The target was a YbjN domain-containing protein from Pseudactinotalea, possibly a single domain of it, with the sequence: MTDPAGLPSTSDLPQGVSITRIAGLLVPDGWTLDDAGALRRRWPQLEIAITMQSTDGVLLLFRGSHVGAPIPLERRRAVEAFANDWHRSRIWPTIAVSTTESAVVMQTHLGVDVTAGLTTAQLDDYLRIGIGTTHQFFATAAESAILPSLPETGGASADPEAG

The starting design was a minibinder of 76 residues: MKNKKIKLKVEAEVDEDGYLLVKAIDKKGNVYFAKSPDKNSYLKPTKFLFEVSDDDGEYHVVPVVYSPEKGIRVEN

The two are predicted to dock like this:
């Protein structure tokens, strides 16, 4: 696929980005294309969904969702602080913190305007970045104890020191 | 049918290294965080895309734009 010299070939010009083009790259790696046109893959605490939207230009969208044990509502402030602090040293992904009636929901988002198309090298780079930074975020979140442990054998959060 | 309005309250600041940090809050109190891709993004137009769910659980991409002249705002 890559030229022996590592230089882009003349056929590596920008081409339209479609979910079908991306599926050709990702389905061999265990991704599933659903009927709504989203490519999805699950890991123990993370689902990544890749979608395309064409409402105003063409957007390539990466959504990461926590899919392990629910994050307790009392952790909302800690989750927001973690998300805010993430951006002190990291650019991607964008983070959304919301709640249901019983849990904190944490998601990541990264959107790329691909209206002009992408070369093969550019598409590969964006897929690596979108997927990789999502994994890095949730791995860091798990290490920071804002996600529930599985099987919940992690030490209880230490009680706050008396002021 | 009613226009599905996603109202975001947006604010931005420039960090010590020259990146824009953006915080958005929707009417339900959901909070969104983003950072510009480049240093000195406050000196040029910069676009952020937030994926926001509505009351029906559908996601909408809400573009938020920054410019030196107008600051940070939702793009209509």
């Amino acid at each position: 696929m890559t030229d022996p010299a590592g230089l882009p070939s003349t056929s590596d010009l920008p081409q339209g980005v479609s979910i079908t083009r991306i599926a050709g790259l990702l389905v061999p790696d265990g991704w599933t294309l659903d009927d709504a046109g989203a490519l999805r893959r699950r890991w123990p605490q993370l689902e990544i969904a890749i979608t395309m939207q064409s409402t105003d230009g063409v957007l390539l969208l990466f959504r990461g969702s926590h899919v392990g044990a629910p994050i307790p509502l009392e952790r909302r402030r800690a989750v927001e602080a973690f998300a805010n602090d993430w951006h002190r040293s990291r650019i991607w992904p964008t983070i959304a913190v919301s709640t249901t009636e019983s849990a904190v929901v944490m998601q990541t988002h990264l959107g790329v305007d691909v209206t002009a198309g992408l070369t093969t090298a550019q598409l590969d780079d964006y897929l690596r970045i979108g997927i990789g930074t999502t994994h890095q975020f949730f791995a860091t979140a798990a290490e920071s104890a804002i996600l529930p442990s599985l099987p919940e054998t992690g030490g209880a959060s230490a009680d706050p020191e008396a002021g | 049918m009613k226009n599905k309005k996603i109202k975001l309250k947006v604010e931005a600041e420039v960090d010590e290294d020259g990146y824009l940090l953006v915080k958005a809050i929707d009417k339900k109190g959901n909070v969104y965080f983003a950072k510009s891709p480049d240093k000195n993004s406050y000196l040029k137009p910069t676009k952020f895309l937030f994926e926001v769910s509505d009351d029906d659980g559908e996601y909408h991409v809400v573009p938020v734009v920054y410019s030196p002249e107008k600051g940070i705002r939702v793009e209509n």

The site comprised target strand residues, including L59, L61, R63, T94 to T99, Q107 and H109, together with helical residues from R76 to S89 and a loop carrying I91. The binder's third strand paired with the target, backbone to backbone, through binder V31 and F33, while its fourth and fifth strands lay against the neighbouring sheet. All structures and outcomes described here were computed by a structure prediction model, and none was tested experimentally. Each variant was compared with the parent, the best design up to that point.

The first variant changed F to R at position 33, where the binder's ring rested on target A83 and its backbone paired with target I95. It was expected to be a much weaker binder. The model could not place it reliably, perhaps because a charged, flexible side chain made a poor cover for the small nonpolar A83.

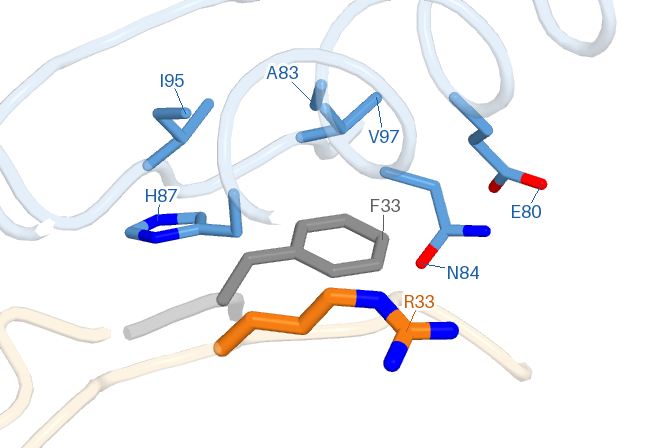
F to R at position 33 near target A83, H87 and I95, with the old side chain in gray, the new one in orange and target residues in blue. Only one of the repeated predictions is pictured each time, with dashes for its possible hydrogen bonds; the description keeps to bonds found in a majority of the models.

F to M at the same position was combined with V to R at position 61, whose valine touched target Q53, L59 and L61. By the model, binding became far less likely, and no dependable pose emerged. Methionine may have lacked the flat surface of the ring, or arginine may have suited the leucines badly.

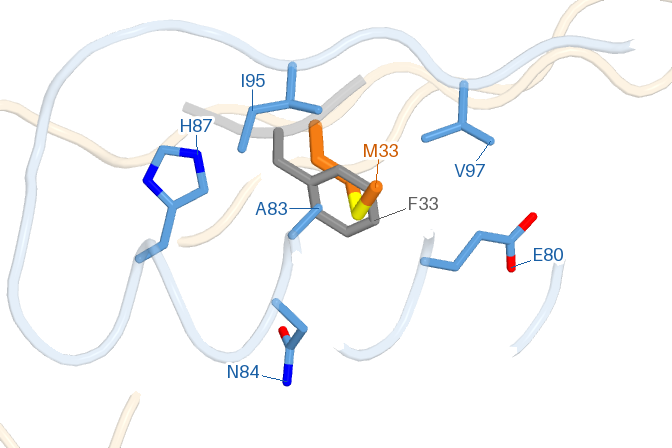
F to M at position 33, with target E80, A83, N84 and H87.

Y to K at position 19 came with Y to T at position 32. Binder Y19 had grazed target I91, and Y32 had lain on target A96. The variant was expected to bind more weakly, and its placement was uncertain. Both changes removed aromatic surface, a plausible cost that could not be assigned to either alone.

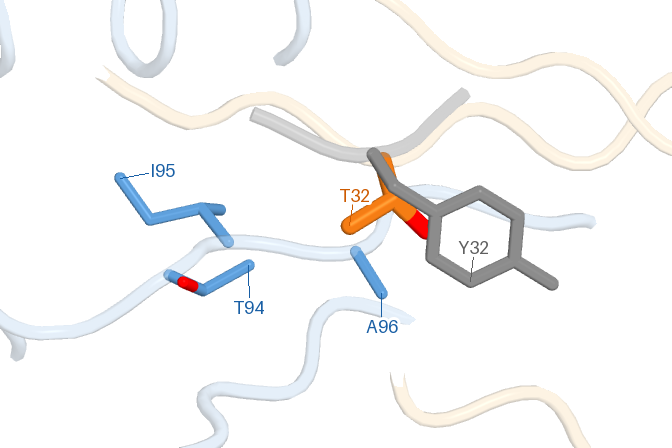
Y to T at position 32, with target T94, I95 and A96.

G to S at position 29 altered a residue whose backbone was hydrogen-bonded to target R76. This variant was predicted to be a much stronger binder and became the parent. Serine kept that bond and added no contact, while binder E51 lost its hydrogen bond to target H109, so the contacts did not explain the gain. A small side chain may have steadied the strand where glycine had left it flexible.

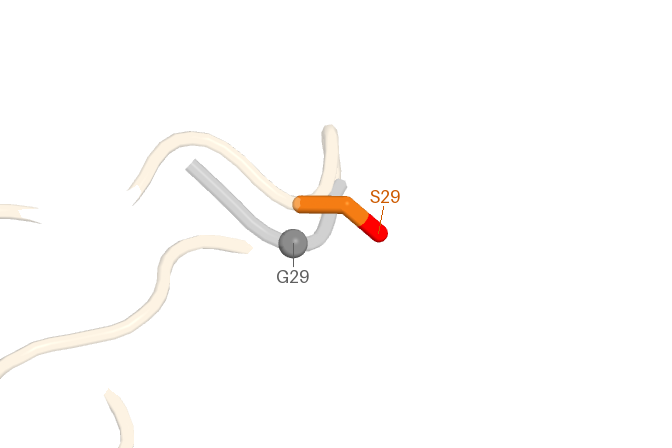
G to S at position 29, with no target residue near enough to be drawn.

E to P at position 51 replaced a glutamate that formed a salt bridge with target R63 and leaned on target H109. The model rated the variant far less likely to bind and found no convincing pose. Proline has neither a charge nor a backbone NH, so it probably both removed the salt bridge and disturbed the fourth strand.

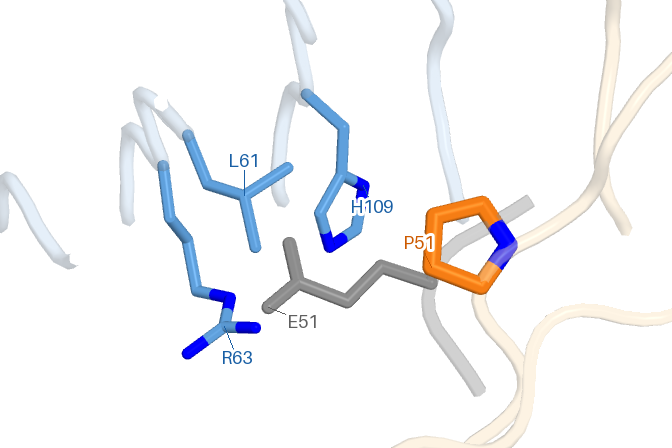
E to P at position 51, with target L61, R63 and H109.

Y to L at position 32, over target A96, was paired with K to Q at position 35. The lysine had lain along target H87 and I91 and donated a hydrogen bond to the H87 backbone. A much weaker binder was expected, and the complex was too uncertain for contacts to be read. Losing the ring, the positive charge or both could have been responsible.

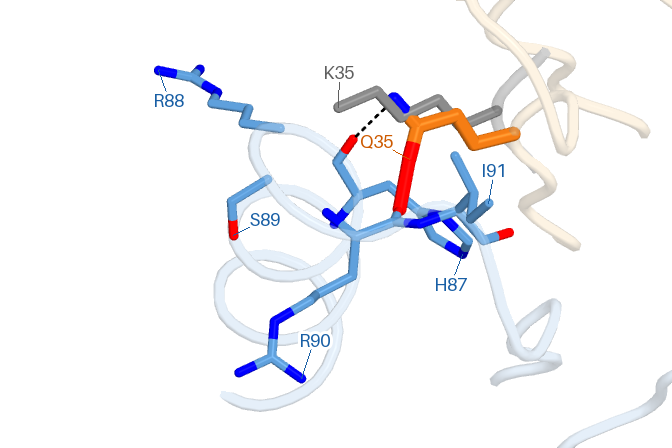
K to Q at position 35, with target H87, R90 and I91.

Another variant carried L to F at position 21, which only brushed target H87, and F to I at position 50, which rested on target T94. It was far less likely to bind, by the model, and had no well-defined pose. Isoleucine may not have filled the space over T94, although crowding by the new ring at position 21 was also possible.

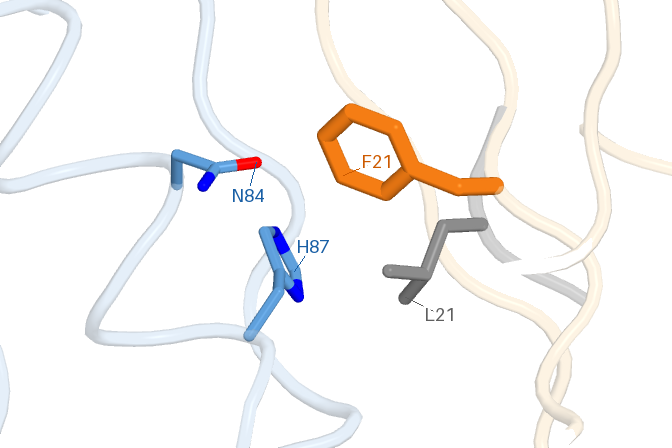
L to F at position 21, with target N84 and H87.

N to D at position 40, a loop residue with no lasting target contact, accompanied L to I at position 49, which touched target L59. The prediction was for a stronger binder, and both changes were carried forward. Binder I49 still touched target L59 and D40 stayed clear of the target, leaving no obvious cause at the interface. Isoleucine's preference for strands may have helped, as may the altered loop charge.

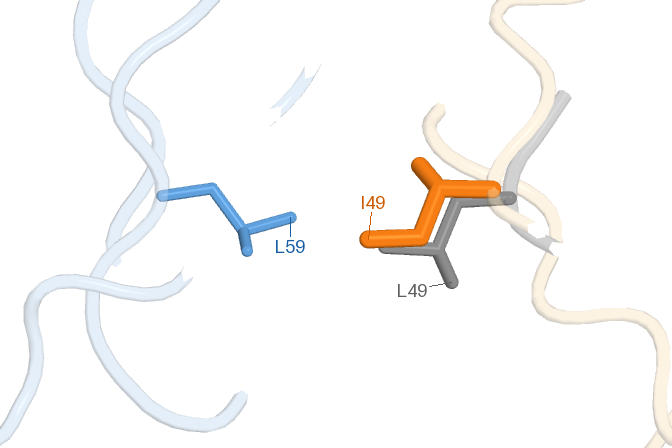
L to I at position 49, with target L59.

K to V at position 35 and E to K at position 51 replaced the binder's lysine on target H87 and I91 and its glutamate against target L61, R63 and H109. Binding was judged far less likely by the model, which gave no trustworthy pose. Valine could not offer the lysine's side-chain hydrogen bond, and the new lysine would have faced the like charge of R63; either might have sufficed.

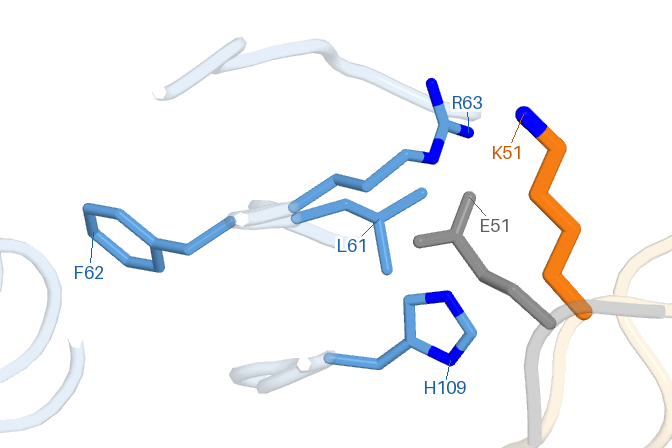
E to K at position 51, with the variant laid onto the parent's pose beside target L61, R63 and H109.

A to T at position 34, which sat against target T94, was made with S to P at position 53, which had no persistent target contact. The result was expected to be a stronger binder and became the parent. Binder T34 kept the packing and added a hydrogen bond to T94, although binder I49 drew back from target L59 and binder V61 from target L61. The new bond was the likeliest benefit, but P53, still away from the target, could have contributed by stiffening the binder.

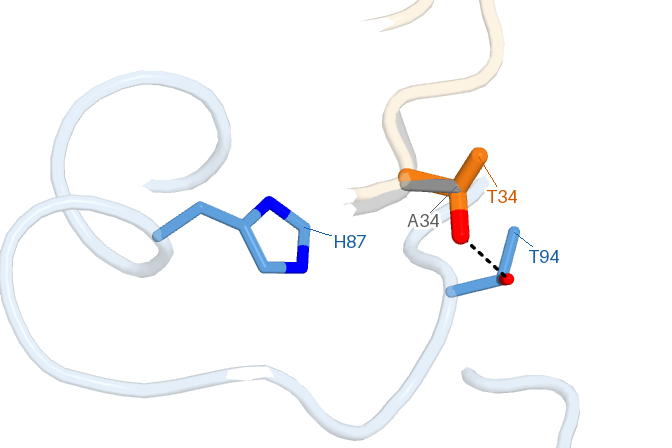
A to T at position 34, with target H87 and T94.

E to D at position 51 shortened the side chain that met target L61, R63 and H109. The variant was expected to be a much weaker binder. Aspartate retained the salt bridge and the H109 contact but no longer reached target L61, and binder Y32 now touched H109. Charge alone therefore seemed insufficient, and the length of glutamate probably mattered too.

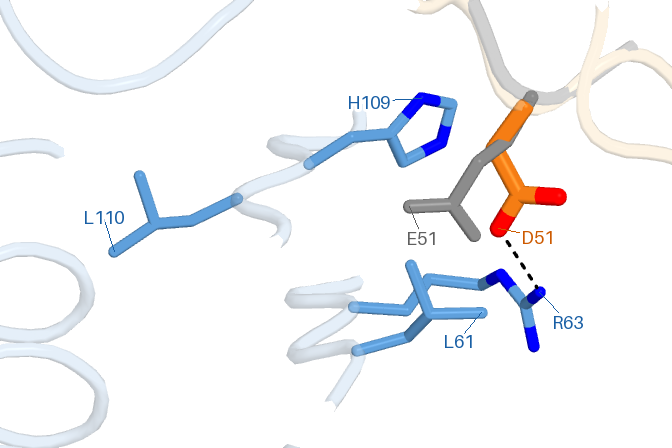
E to D at position 51, with target L61, R63 and H109.

V to L at position 61 enlarged a binder residue lying on target Q53 and L59. The predicted likelihood of binding was about the same, and the parent was retained. The leucine touched target L59 but not Q53, suggesting that this edge of the site accepted either aliphatic side chain.

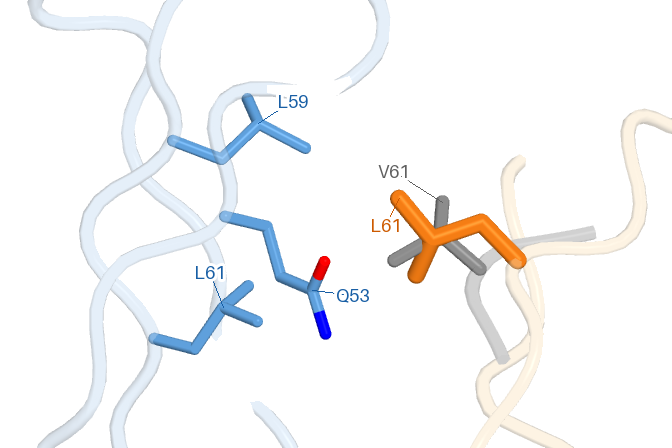
V to L at position 61, with target Q53, L59 and L61.

V to L at position 61 was then combined with P to V at position 45, in a loop without stable target contacts. The model again saw little difference from the parent, which stayed in place. Binder V45 remained off the interface, and this time the leucine touched target Q53 instead of L59, consistent with a loose fit there.

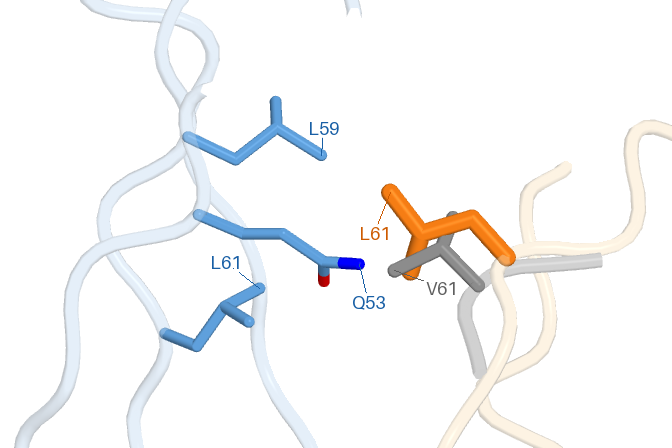
V to L at position 61 in the double variant, with target Q53, L59 and L61.

L to F at position 21, at the fringe of target H87, was joined by S to F at position 29, whose backbone bonded to target R76. A weaker binder was predicted. Binder F21 now packed against H87 and F29 kept the backbone bond, so the contacts gave no reason for the decline. A large ring at position 29 may have been left exposed, or F21 may have strained its surroundings.

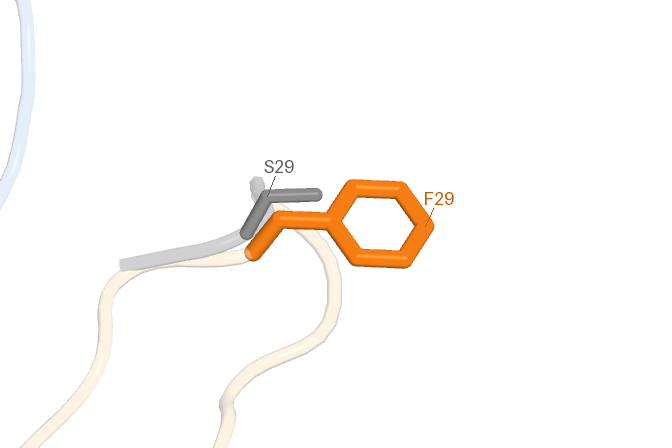
S to F at position 29, with no target residue within drawing range.

I to S at position 49 was made with Y to R at position 59. Binder I49 had only skimmed target L59, whereas the tyrosine lay on target R63 and hydrogen-bonded to target Q107. By the model, this variant was much less likely to bind. S49 made no lasting contact, the new arginine merely grazed Q107 and H109, and binder E51 lost target L61. Replacing a ring beside R63 with another positive charge was a probable cause, though the serine may have added to it.

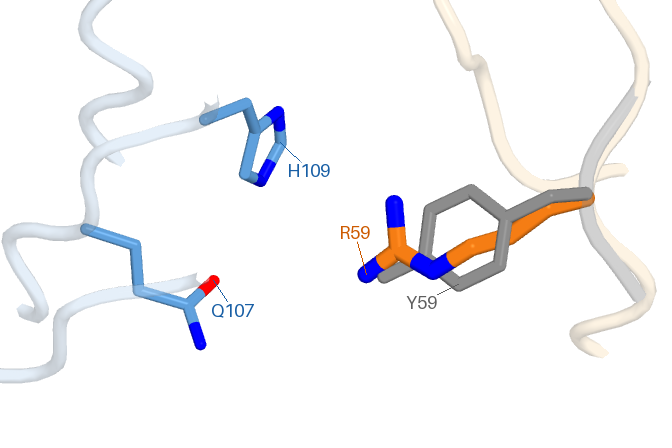
Y to R at position 59, with the parent laid onto the new pose beside target Q107 and H109.

K to Q at position 35, on target H87 and I91, was paired with Y to F at position 59, on target R63 and Q107. The variant was expected to bind much more weakly. Binder Q35 kept the lysine's contacts and also bonded to the target R90 backbone. Binder F59 stayed on R63 and gained a backbone bond to target Q53 but lost Q107, while binder Y19 left I91. The new bonds apparently did not make up for the missing charge, the missing hydroxyl or both.

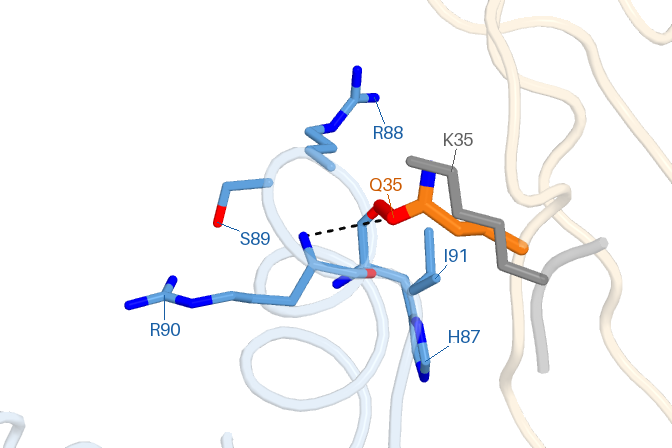
K to Q at position 35, with target H87, R90 and I91.

L to H at position 21 and K to H at position 35 changed both the binder leucine that skirted target H87 and the lysine bonded to its backbone. The model made binding far less likely. Both histidines packed on H87, H35 preserved the hydrogen bond and the I91 contact, and binder F33 gained a backbone bond to H87, but binder Y19 again lost I91. Lysine's charge may have suited the exposed carbonyls at the end of this target helix better than a largely neutral histidine, although H21 could also have been at fault.

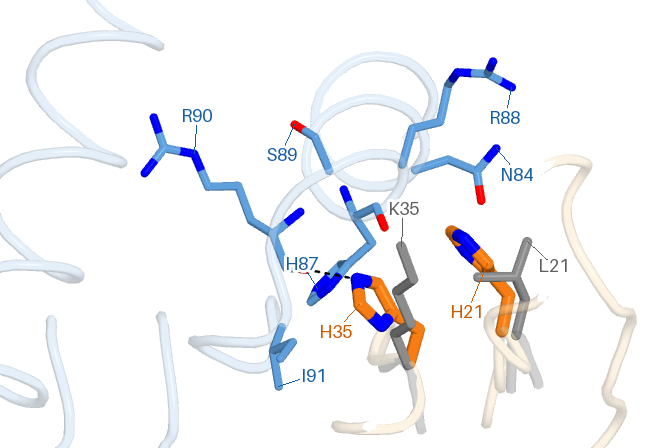
K to H at position 35 and L to H at position 21, with target N84, H87, R90 and I91.

The best design carried G to S at position 29, A to T at 34, N to D at 40, L to I at 49 and S to P at 53. It was expected to be a much stronger binder than the starting design, and its interface was modelled with confidence. Its sequence was: MKNKKIKLKVEAEVDEDGYLLVKAIDKKSNVYFTKSPDKDSYLKPTKFIFEVPDDDGEYHVVPVVYSPEKGIRVEN

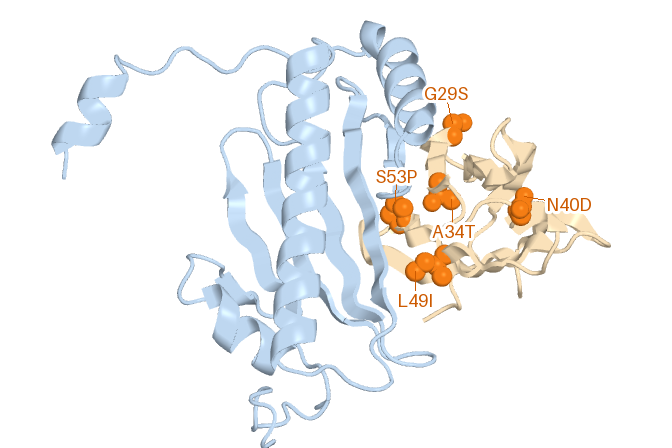
The final complex, with the target in pale blue, the binder in pale orange and the side chains that differ from the start as orange spheres.

For this target, the predictions favored a binder strand paired with target I95 and V97. Along it, they favored serine at position 29 near target R76, phenylalanine at 33 against target E80, A83 and N84, and glutamate at 51, on the adjacent strand, long enough to reach target L61 while pairing with R63. Position 61 accepted valine or leucine. On the evidence of paired changes only, they also favored threonine at 34 bonding to target T94, lysine at 35 on target H87, and aromatic residues at 19, 32, 50 and 59, over target I91, A96, T94 and R63 respectively, with the Y59 hydroxyl reaching Q107.

The predictions argued against arginine at position 33 and against proline or aspartate at 51. Less conclusively, they disfavored positive charges facing target R63, replacement of the lysine at 35, and rings at 21 or 29. Extra contacts around target H87 were not in themselves enough to improve predicted binding.